How does a small helical protein hold on to a surface built largely from charged loops? This site on the inorganic pyrophosphatase of Sulfolobus acidocaldarius combines runs of aspartate and glutamate with a basic helix end and a few hydrophobic side chains. Charged groups are comfortable in water, so a binder has to compensate for any water it displaces.

The target sequence: MKLSPGKNAPDVVNVLVEIPQGSNIKYEYDDEEGVIKVDRVLYTSMNYPFNYGFIPGTLEEDGDPLDVLVITNYQLYPGSVIEVRPIGILYMKDEEGEDAKIVAVPKDKTDPSFSNIKDINDLPQATKNKIVHFFEHYKELEPGKYVKISGWGSATEAKNRIQLAIKRVSGGQ

The starting design, a 76-residue minibinder with two helices: GLTIYQKLYIALINLYRKIKAKYKRRLKEKLRAVGPDGPNEDARMKVMQVLMKEYQAKTGEIKALMERAKELLAAQ

Modelled complex:
Amino acid sequence: MKLSPGKNAPDVVNVLVEIPQGSNIKYEYDDEEGVIKVDRVLYTSMNYPFNYGFIPGTLEEDGDPLDVLVITNYQLYPGSVIEVRPIGILYMKDEEGEDAKIVAVPKDKTDPSFSNIKDINDLPQATKNKIVHFFEHYKELEPGKYVKISGWGSATEAKNRIQLAIKRVSGGQ
Amino acid sequence: GLTIYQKLYIALINLYRKIKAKYKRRLKEKLRAVGPDGPNEDARMKVMQVLMKEYQAKTGEIKALMERAKELLAAQ
Repeated sequence: MKLSPGKNAPDVVNVLVEIPQGSNIKYEYDDEEGVIKVDRVLYTSMNYPFNYGFIPGTLEEDGDPLDVLVITNYQLYPGSVIEVRPIGILYMKDEEGEDAKIVAVPKDKTDPSFSNIKDINDLPQATKNKIVHFFEHYKELEPGKYVKISGWGSATEAKNRIQLAIKRVSGGQ
Repeated sequence: GLTIYQKLYIALINLYRKIKAKYKRRLKEKLRAVGPDGPNEDARMKVMQVLMKEYQAKTGEIKALMERAKELLAAQ
């Protein structure tokens, strides 16, 4: 059965979680077999600072779905689906080109403790710095791989990117 | 040794992976040919939509056969 981005996208979207907060293992969804696989153990001593996954039914220019960092204070199981509210977007470049990661919190009904966070600037600066530092360095020990952060975007920019990524799939029915 | 249905399932997985790899390679080639994002936004959108539709059609049939193979394995 194929998951959708959610009936209230882009304001609330489904995220299929791949990697739990705190993990040094890069889990990835294998759509051919419908399972979560271990891709690799990170080469650095870093761990994912927050849960990480993707929005089903979206398409980015590299042929993969749009990725999301889900801000919580707990770990989500790989393969879990959680409904989230986008609060921002992190723009970057890597060895394969332009990239972006949505940043989101659980929707209020799922976890009301994040209800006061509406936009990326509602997060503490230290949290934003930790996210940037993670993405800039987590693969730097892998030969030929790098990440350069371009900057943060608003919740509105995140929602616009989600709408674009959905349109890329729906027009291809 | 593997059963006939296990061999079929493995063959279908391998075919799916080959189709996915070809799709990703062709997407990259076509987007490069159209030109950079910004001035070519509409053309890039069309390329992505067309290729995704073709990809979904090819892999949808393979997924249906994979599900049938799993059902036959479970009935043993």

All structures, and the direction of every change in binding, were computed, with no measurement to confirm them. Each design was made from the running best, and its edits were carried forward only if it ranked higher.

The first design, I13->S + M48->T, ranked lower than the start. On helix 1, serine traded packing against target E32 and E33 for a hydrogen bond to E32, while binder R17 lost its salt bridges. On helix 2, the shorter threonine still reached target L59 and R168, but not E60 or E61. Either edit could have been responsible.

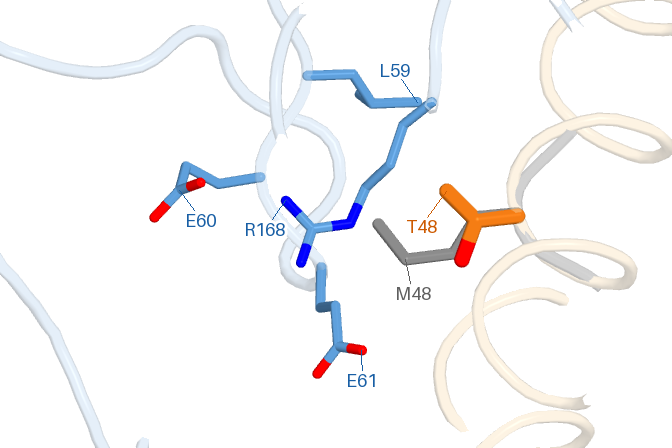
M48->T beside target L59, E60, E61 and R168, with the old side chain gray, the new one orange and target residues blue. Throughout, dashed lines are the polar contacts of just the one model drawn; the text goes by what most predictions agree on, which may be fewer bonds.

I13->K + M52->Y was predicted to bind more tightly and became the running best. Lysine formed a salt bridge with target E33, where isoleucine had offered only packing. Tyrosine, on helix 2, kept methionine's contact with target L59 and extended to V169. Both make chemical sense, one matching a charge and the other covering hydrophobic surface, but their contributions could not be separated.

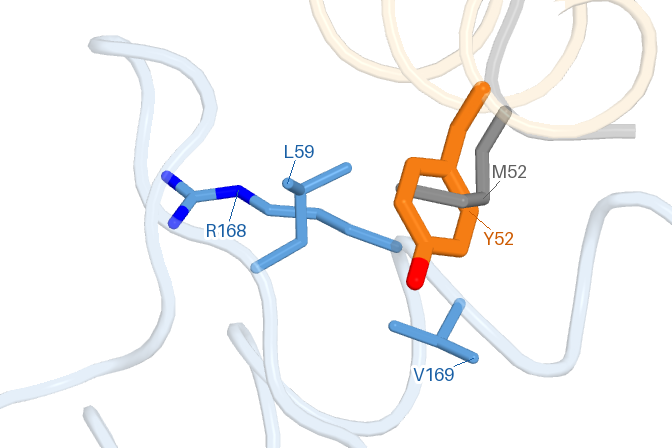
M52->Y with target L59, R168 and V169.

Q56->R + G60->D left predicted affinity about the same. Neither helix 2 position had been in steady contact with the target. Arginine now paired with target D31, while aspartate found no partner. An exposed salt bridge may only just repay the cost of shedding water.

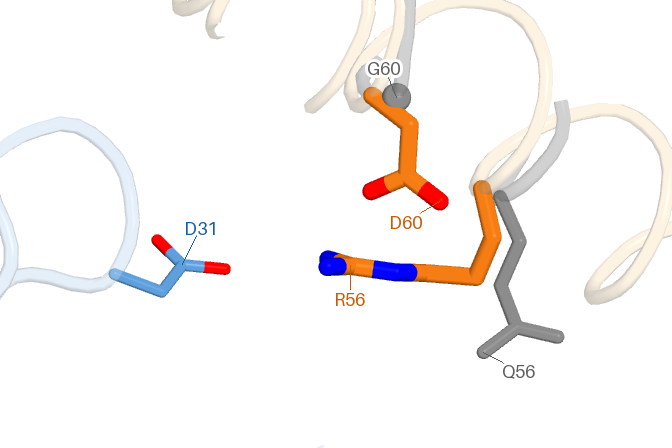
Q56->R + G60->D with target D31.

M45->I + E61->V also ranked level with the running best. Isoleucine lay against target L164 and K167, as methionine had, but gave up R168. Binder position 61 stayed out of the interface with either side chain.

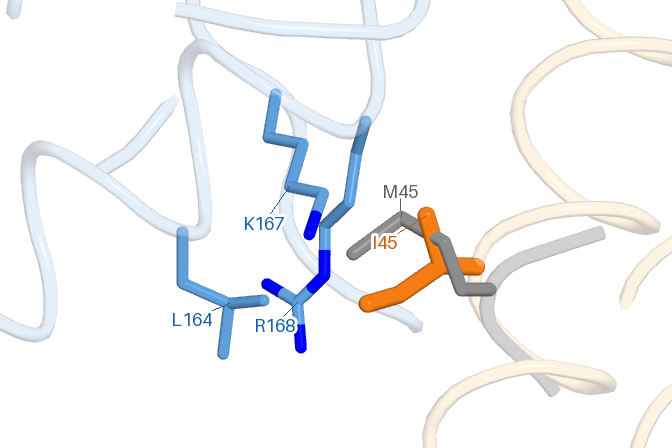
M45->I beside target L164, K167 and R168.

M48->A was predicted to be harmless. Methionine had stretched across target L59, E60, E61 and R168, and alanine retained only R168. The contacts do not explain why so much packing could go unmissed.

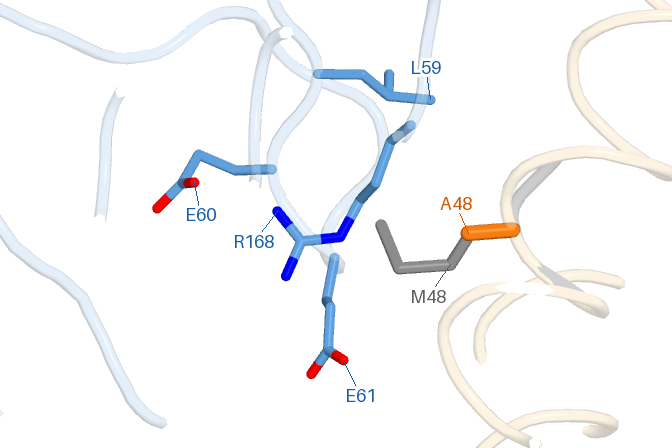
M48->A with target L59, E60, E61 and R168.

I19->V + M48->A scored alongside the running best as well. Alanine shed the same contacts as before, and position 19 on helix 1 had no lasting target contact as isoleucine or valine.

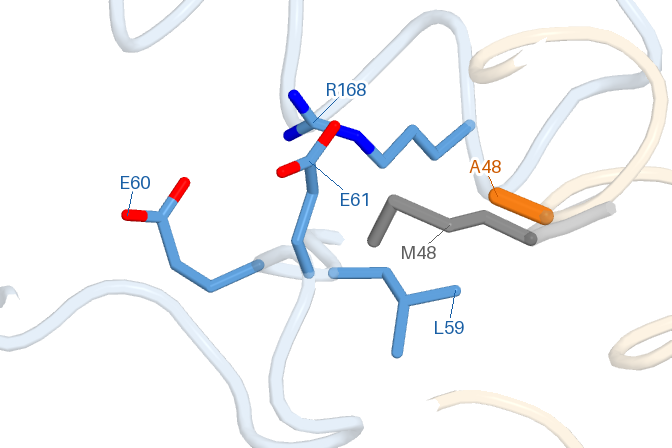
M48->A near target L59, E60, E61 and R168.

D42->E + M45->I ranked slightly higher, and both edits were kept. Aspartate 42 had lacked a steady partner, whereas glutamate, one carbon longer, formed a salt bridge with target K167. Isoleucine preserved methionine's contacts with target L164, K167 and R168. Since M45->I had made no difference in its earlier pairing, glutamate is a tempting explanation, but it was never tried alone.

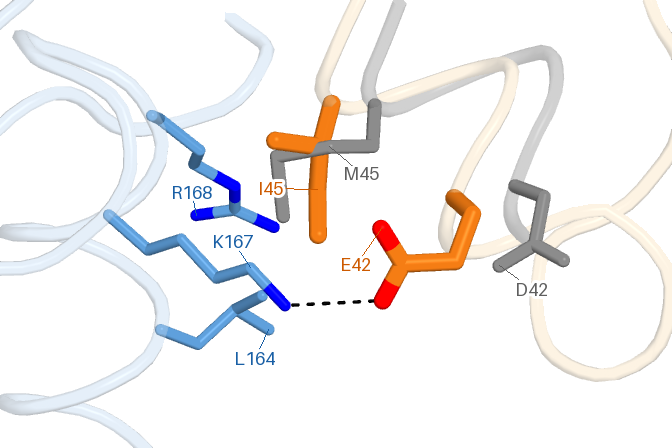
D42->E + M45->I with target L164, K167 and R168.

K13->Q + Y52->A was predicted to bind more weakly. Glutamine replaced the salt bridge to target E33 with hydrogen bonds to E32 and E33. Alanine lost target V169 and only grazed L59. The design thus surrendered both a complementary charge and a hydrophobic cover, and either loss may have mattered.

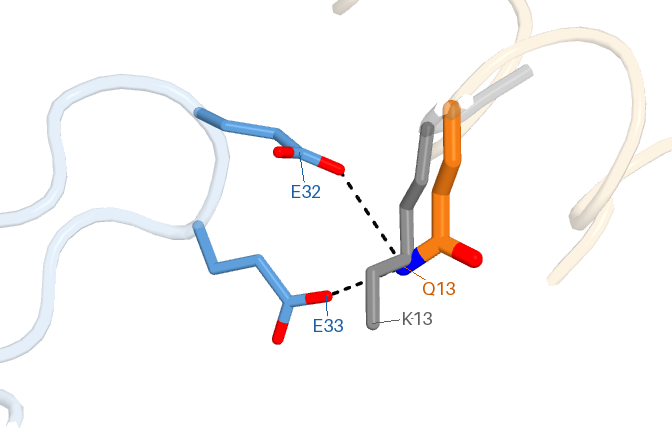
K13->Q beside target E32 and E33.

I45->Y scored below the running best. Tyrosine stayed against target K167 and R168 and hydrogen-bonded to the K167 backbone, but it lost isoleucine's contact with L164. The bridge from binder E42 to target K167 also disappeared. The ring may have fitted this spot less comfortably than the compact aliphatic side chain.

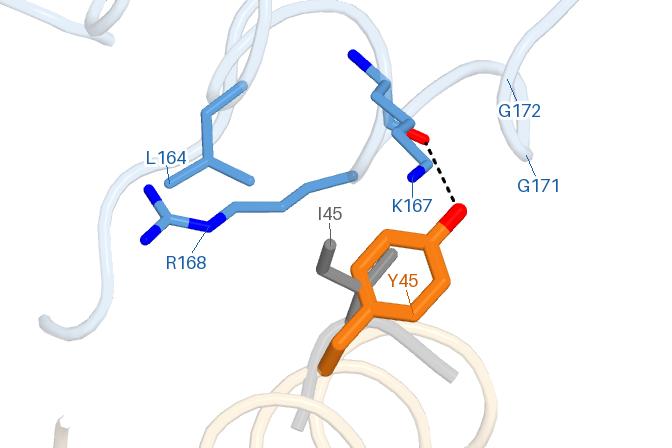
I45->Y with target L164, K167, R168, G171 and G172.

With R68->I, predicted affinity hardly moved. Neither side chain engaged the target from this position late in helix 2. Binder E42 again lost its bridge to target K167, which suggests that the pairing was dispensable.

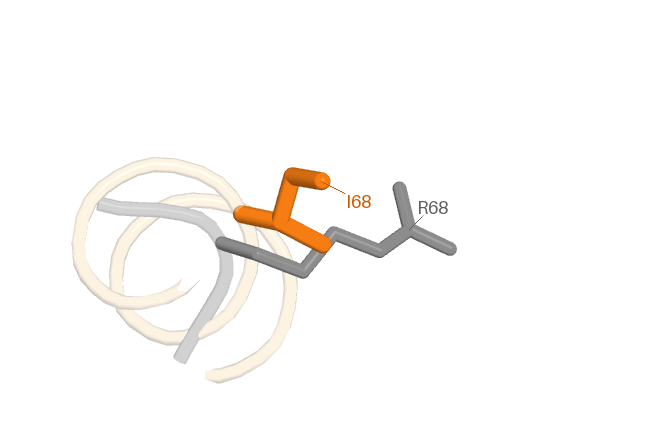
R68->I, with no target residue near enough to draw.

K13->N + K63->H was predicted to be harmful. Asparagine made a hydrogen bond to target E32 in place of lysine's salt bridge to E33. On helix 2, K63 had rested on target E32 and bonded to the D31 backbone, and histidine did neither. Binder R17 gained salt bridges, but binder Y16 let go of target D31. Withdrawing positive charge from this acidic loop is a plausible cause.

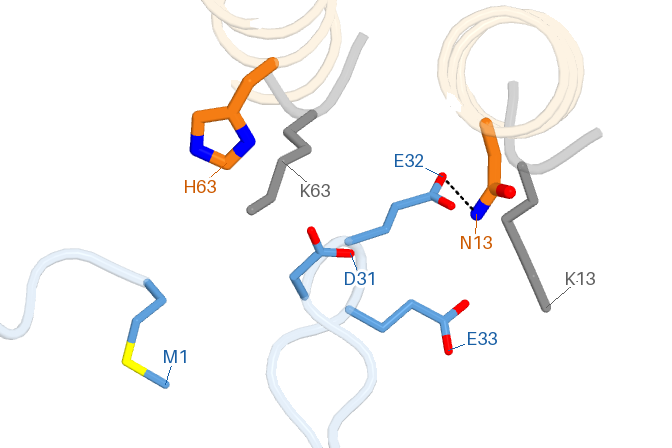
K13->N + K63->H with target D31, E32 and E33.

R17->E + I45->D ranked far lower. On helix 1, arginine's salt bridge to target E32 gave way to two negative charges side by side. Aspartate 45 paired with target R168 but abandoned the packing against L164, K167 and R168. Repulsion at one patch and lost hydrophobic contact at another probably compounded each other.

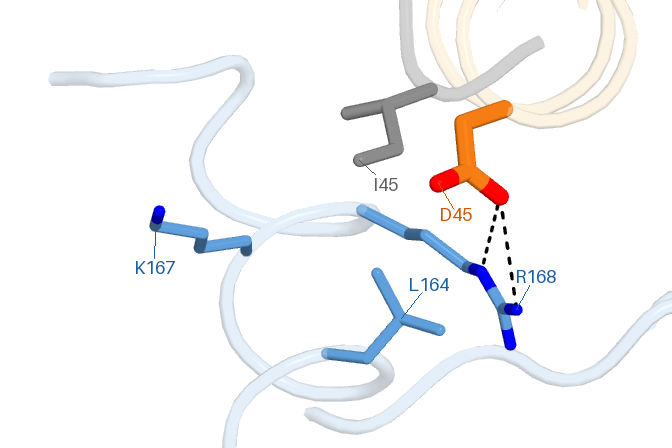
I45->D beside target L164, K167 and R168.

I45->Y + Q49->N was predicted to bind about as tightly as the running best. This time tyrosine held all of isoleucine's partners, including target L164, and added G172. Glutamine 49 had bonded to the backbone of target K167, whereas asparagine bonded to that of R168 and V169. The shorter neighbor may have made room for a ring that had been unfavorable on its own.

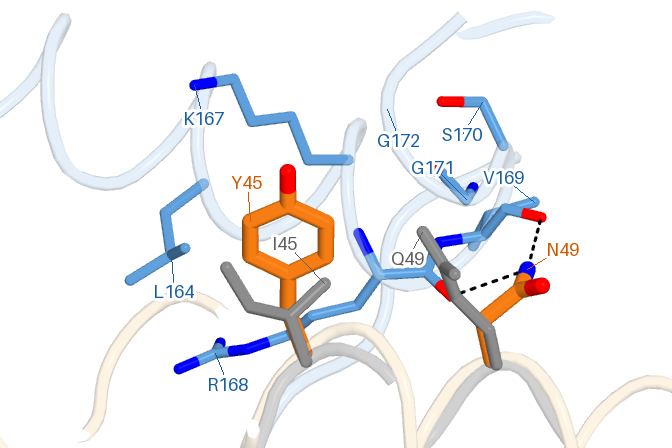
I45->Y + Q49->N with target L164 and the stretch from K167 to G172.

For T3->S + M48->A, predicted affinity was lower. Position 3, in the binder's opening loop, made no steady target contact before or after. Alanine 48 again kept only target R168, and now binder I45 also slipped off target L164. M48 may matter more beside I45 than it did beside M45, although an effect of the serine cannot be excluded.

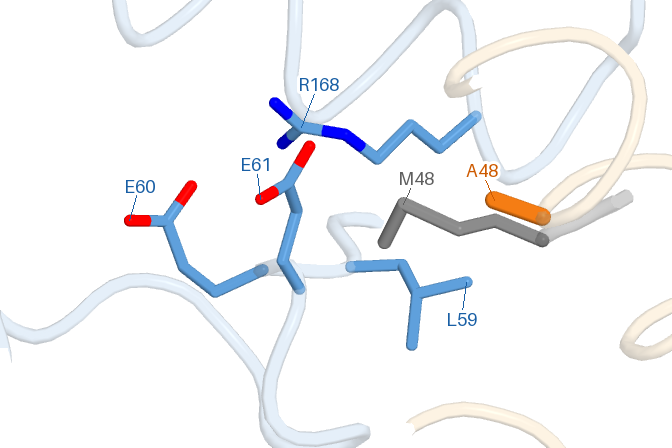
M48->A alongside target L59, E60, E61 and R168.

Y23->F scored slightly above the running best and replaced it. Tyrosine, on helix 1, had lain against target G63, and phenylalanine kept that contact while also reaching L59. Removing the hydroxyl probably let the ring settle against the leucine without burying a polar group.

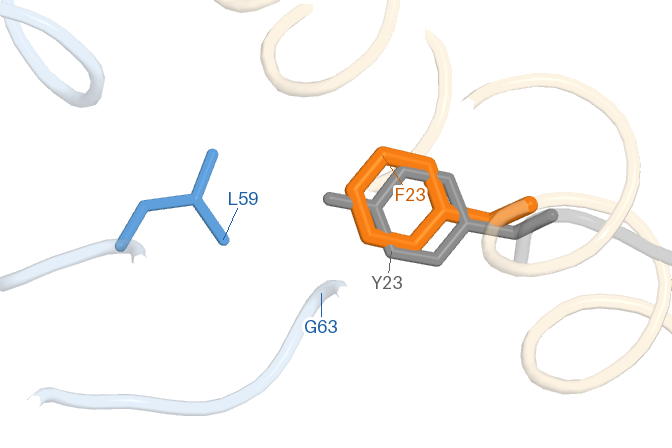
Y23->F with target L59 and G63.

Y16->E was predicted to bind more weakly. The helix 1 tyrosine had covered target D31 and E32 and hydrogen-bonded to D31. Glutamate retained only the E32 contact, and binder K13 lost its bridge to target E33 as nearby pairings shifted. Losing the ring and adding a negative charge beside an acidic loop probably both contributed.

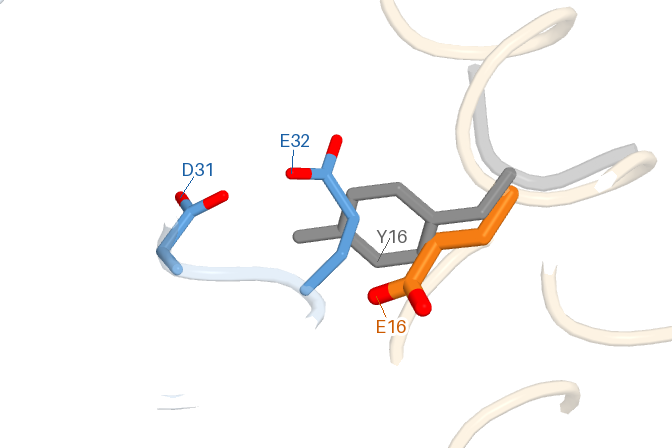
Y16->E beside target D31 and E32.

The best design overall carried I13->K + Y23->F + D42->E + M45->I + M52->Y. It ranked far higher than the start, and its interface was predicted with confidence.

Its sequence: GLTIYQKLYIALKNLYRKIKAKFKRRLKEKLRAVGPDGPNEEARIKVMQVLYKEYQAKTGEIKALMERAKELLAAQ

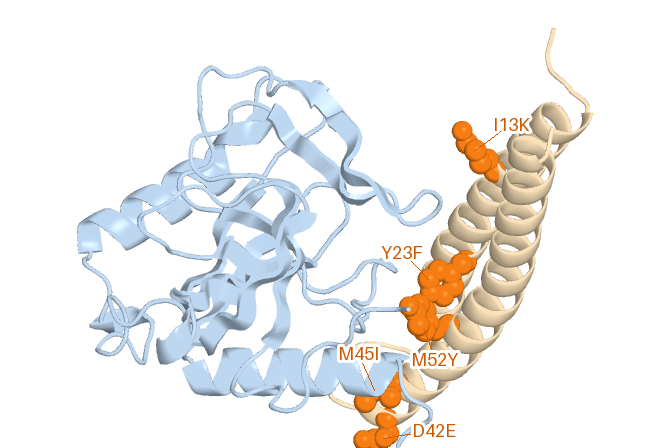
The final complex, with the target pale blue, the binder pale orange and the side chains that differ from the start as orange spheres.

Against this target's acidic loops, the predictions favor a positively charged binder face. Binder K13 and R17 paired with target E33 and E32, with Y16 supplying a ring and a hydrogen bond to target D31, and binder K63 reaching that residue's backbone. Binder K20, K24 and R44 made further salt bridges, though they were never varied. Designs that neutralized position 13 or put an acid at 16 or 17 all ranked lower, mostly with a second edit present.

Around target L59, L164 and V169, the predictions favor hydrophobic cover: phenylalanine at binder position 23, a large side chain such as tyrosine at 52, and isoleucine or methionine at 45. Methionine is the safer choice at 48, and an amide at 49 can bond to the target backbone. Glutamate at 42 suits target K167, but the predictions argue against an acid at 45, or a tyrosine there while Q49 remains. They also give little reason to trade packing for an extra polar contact.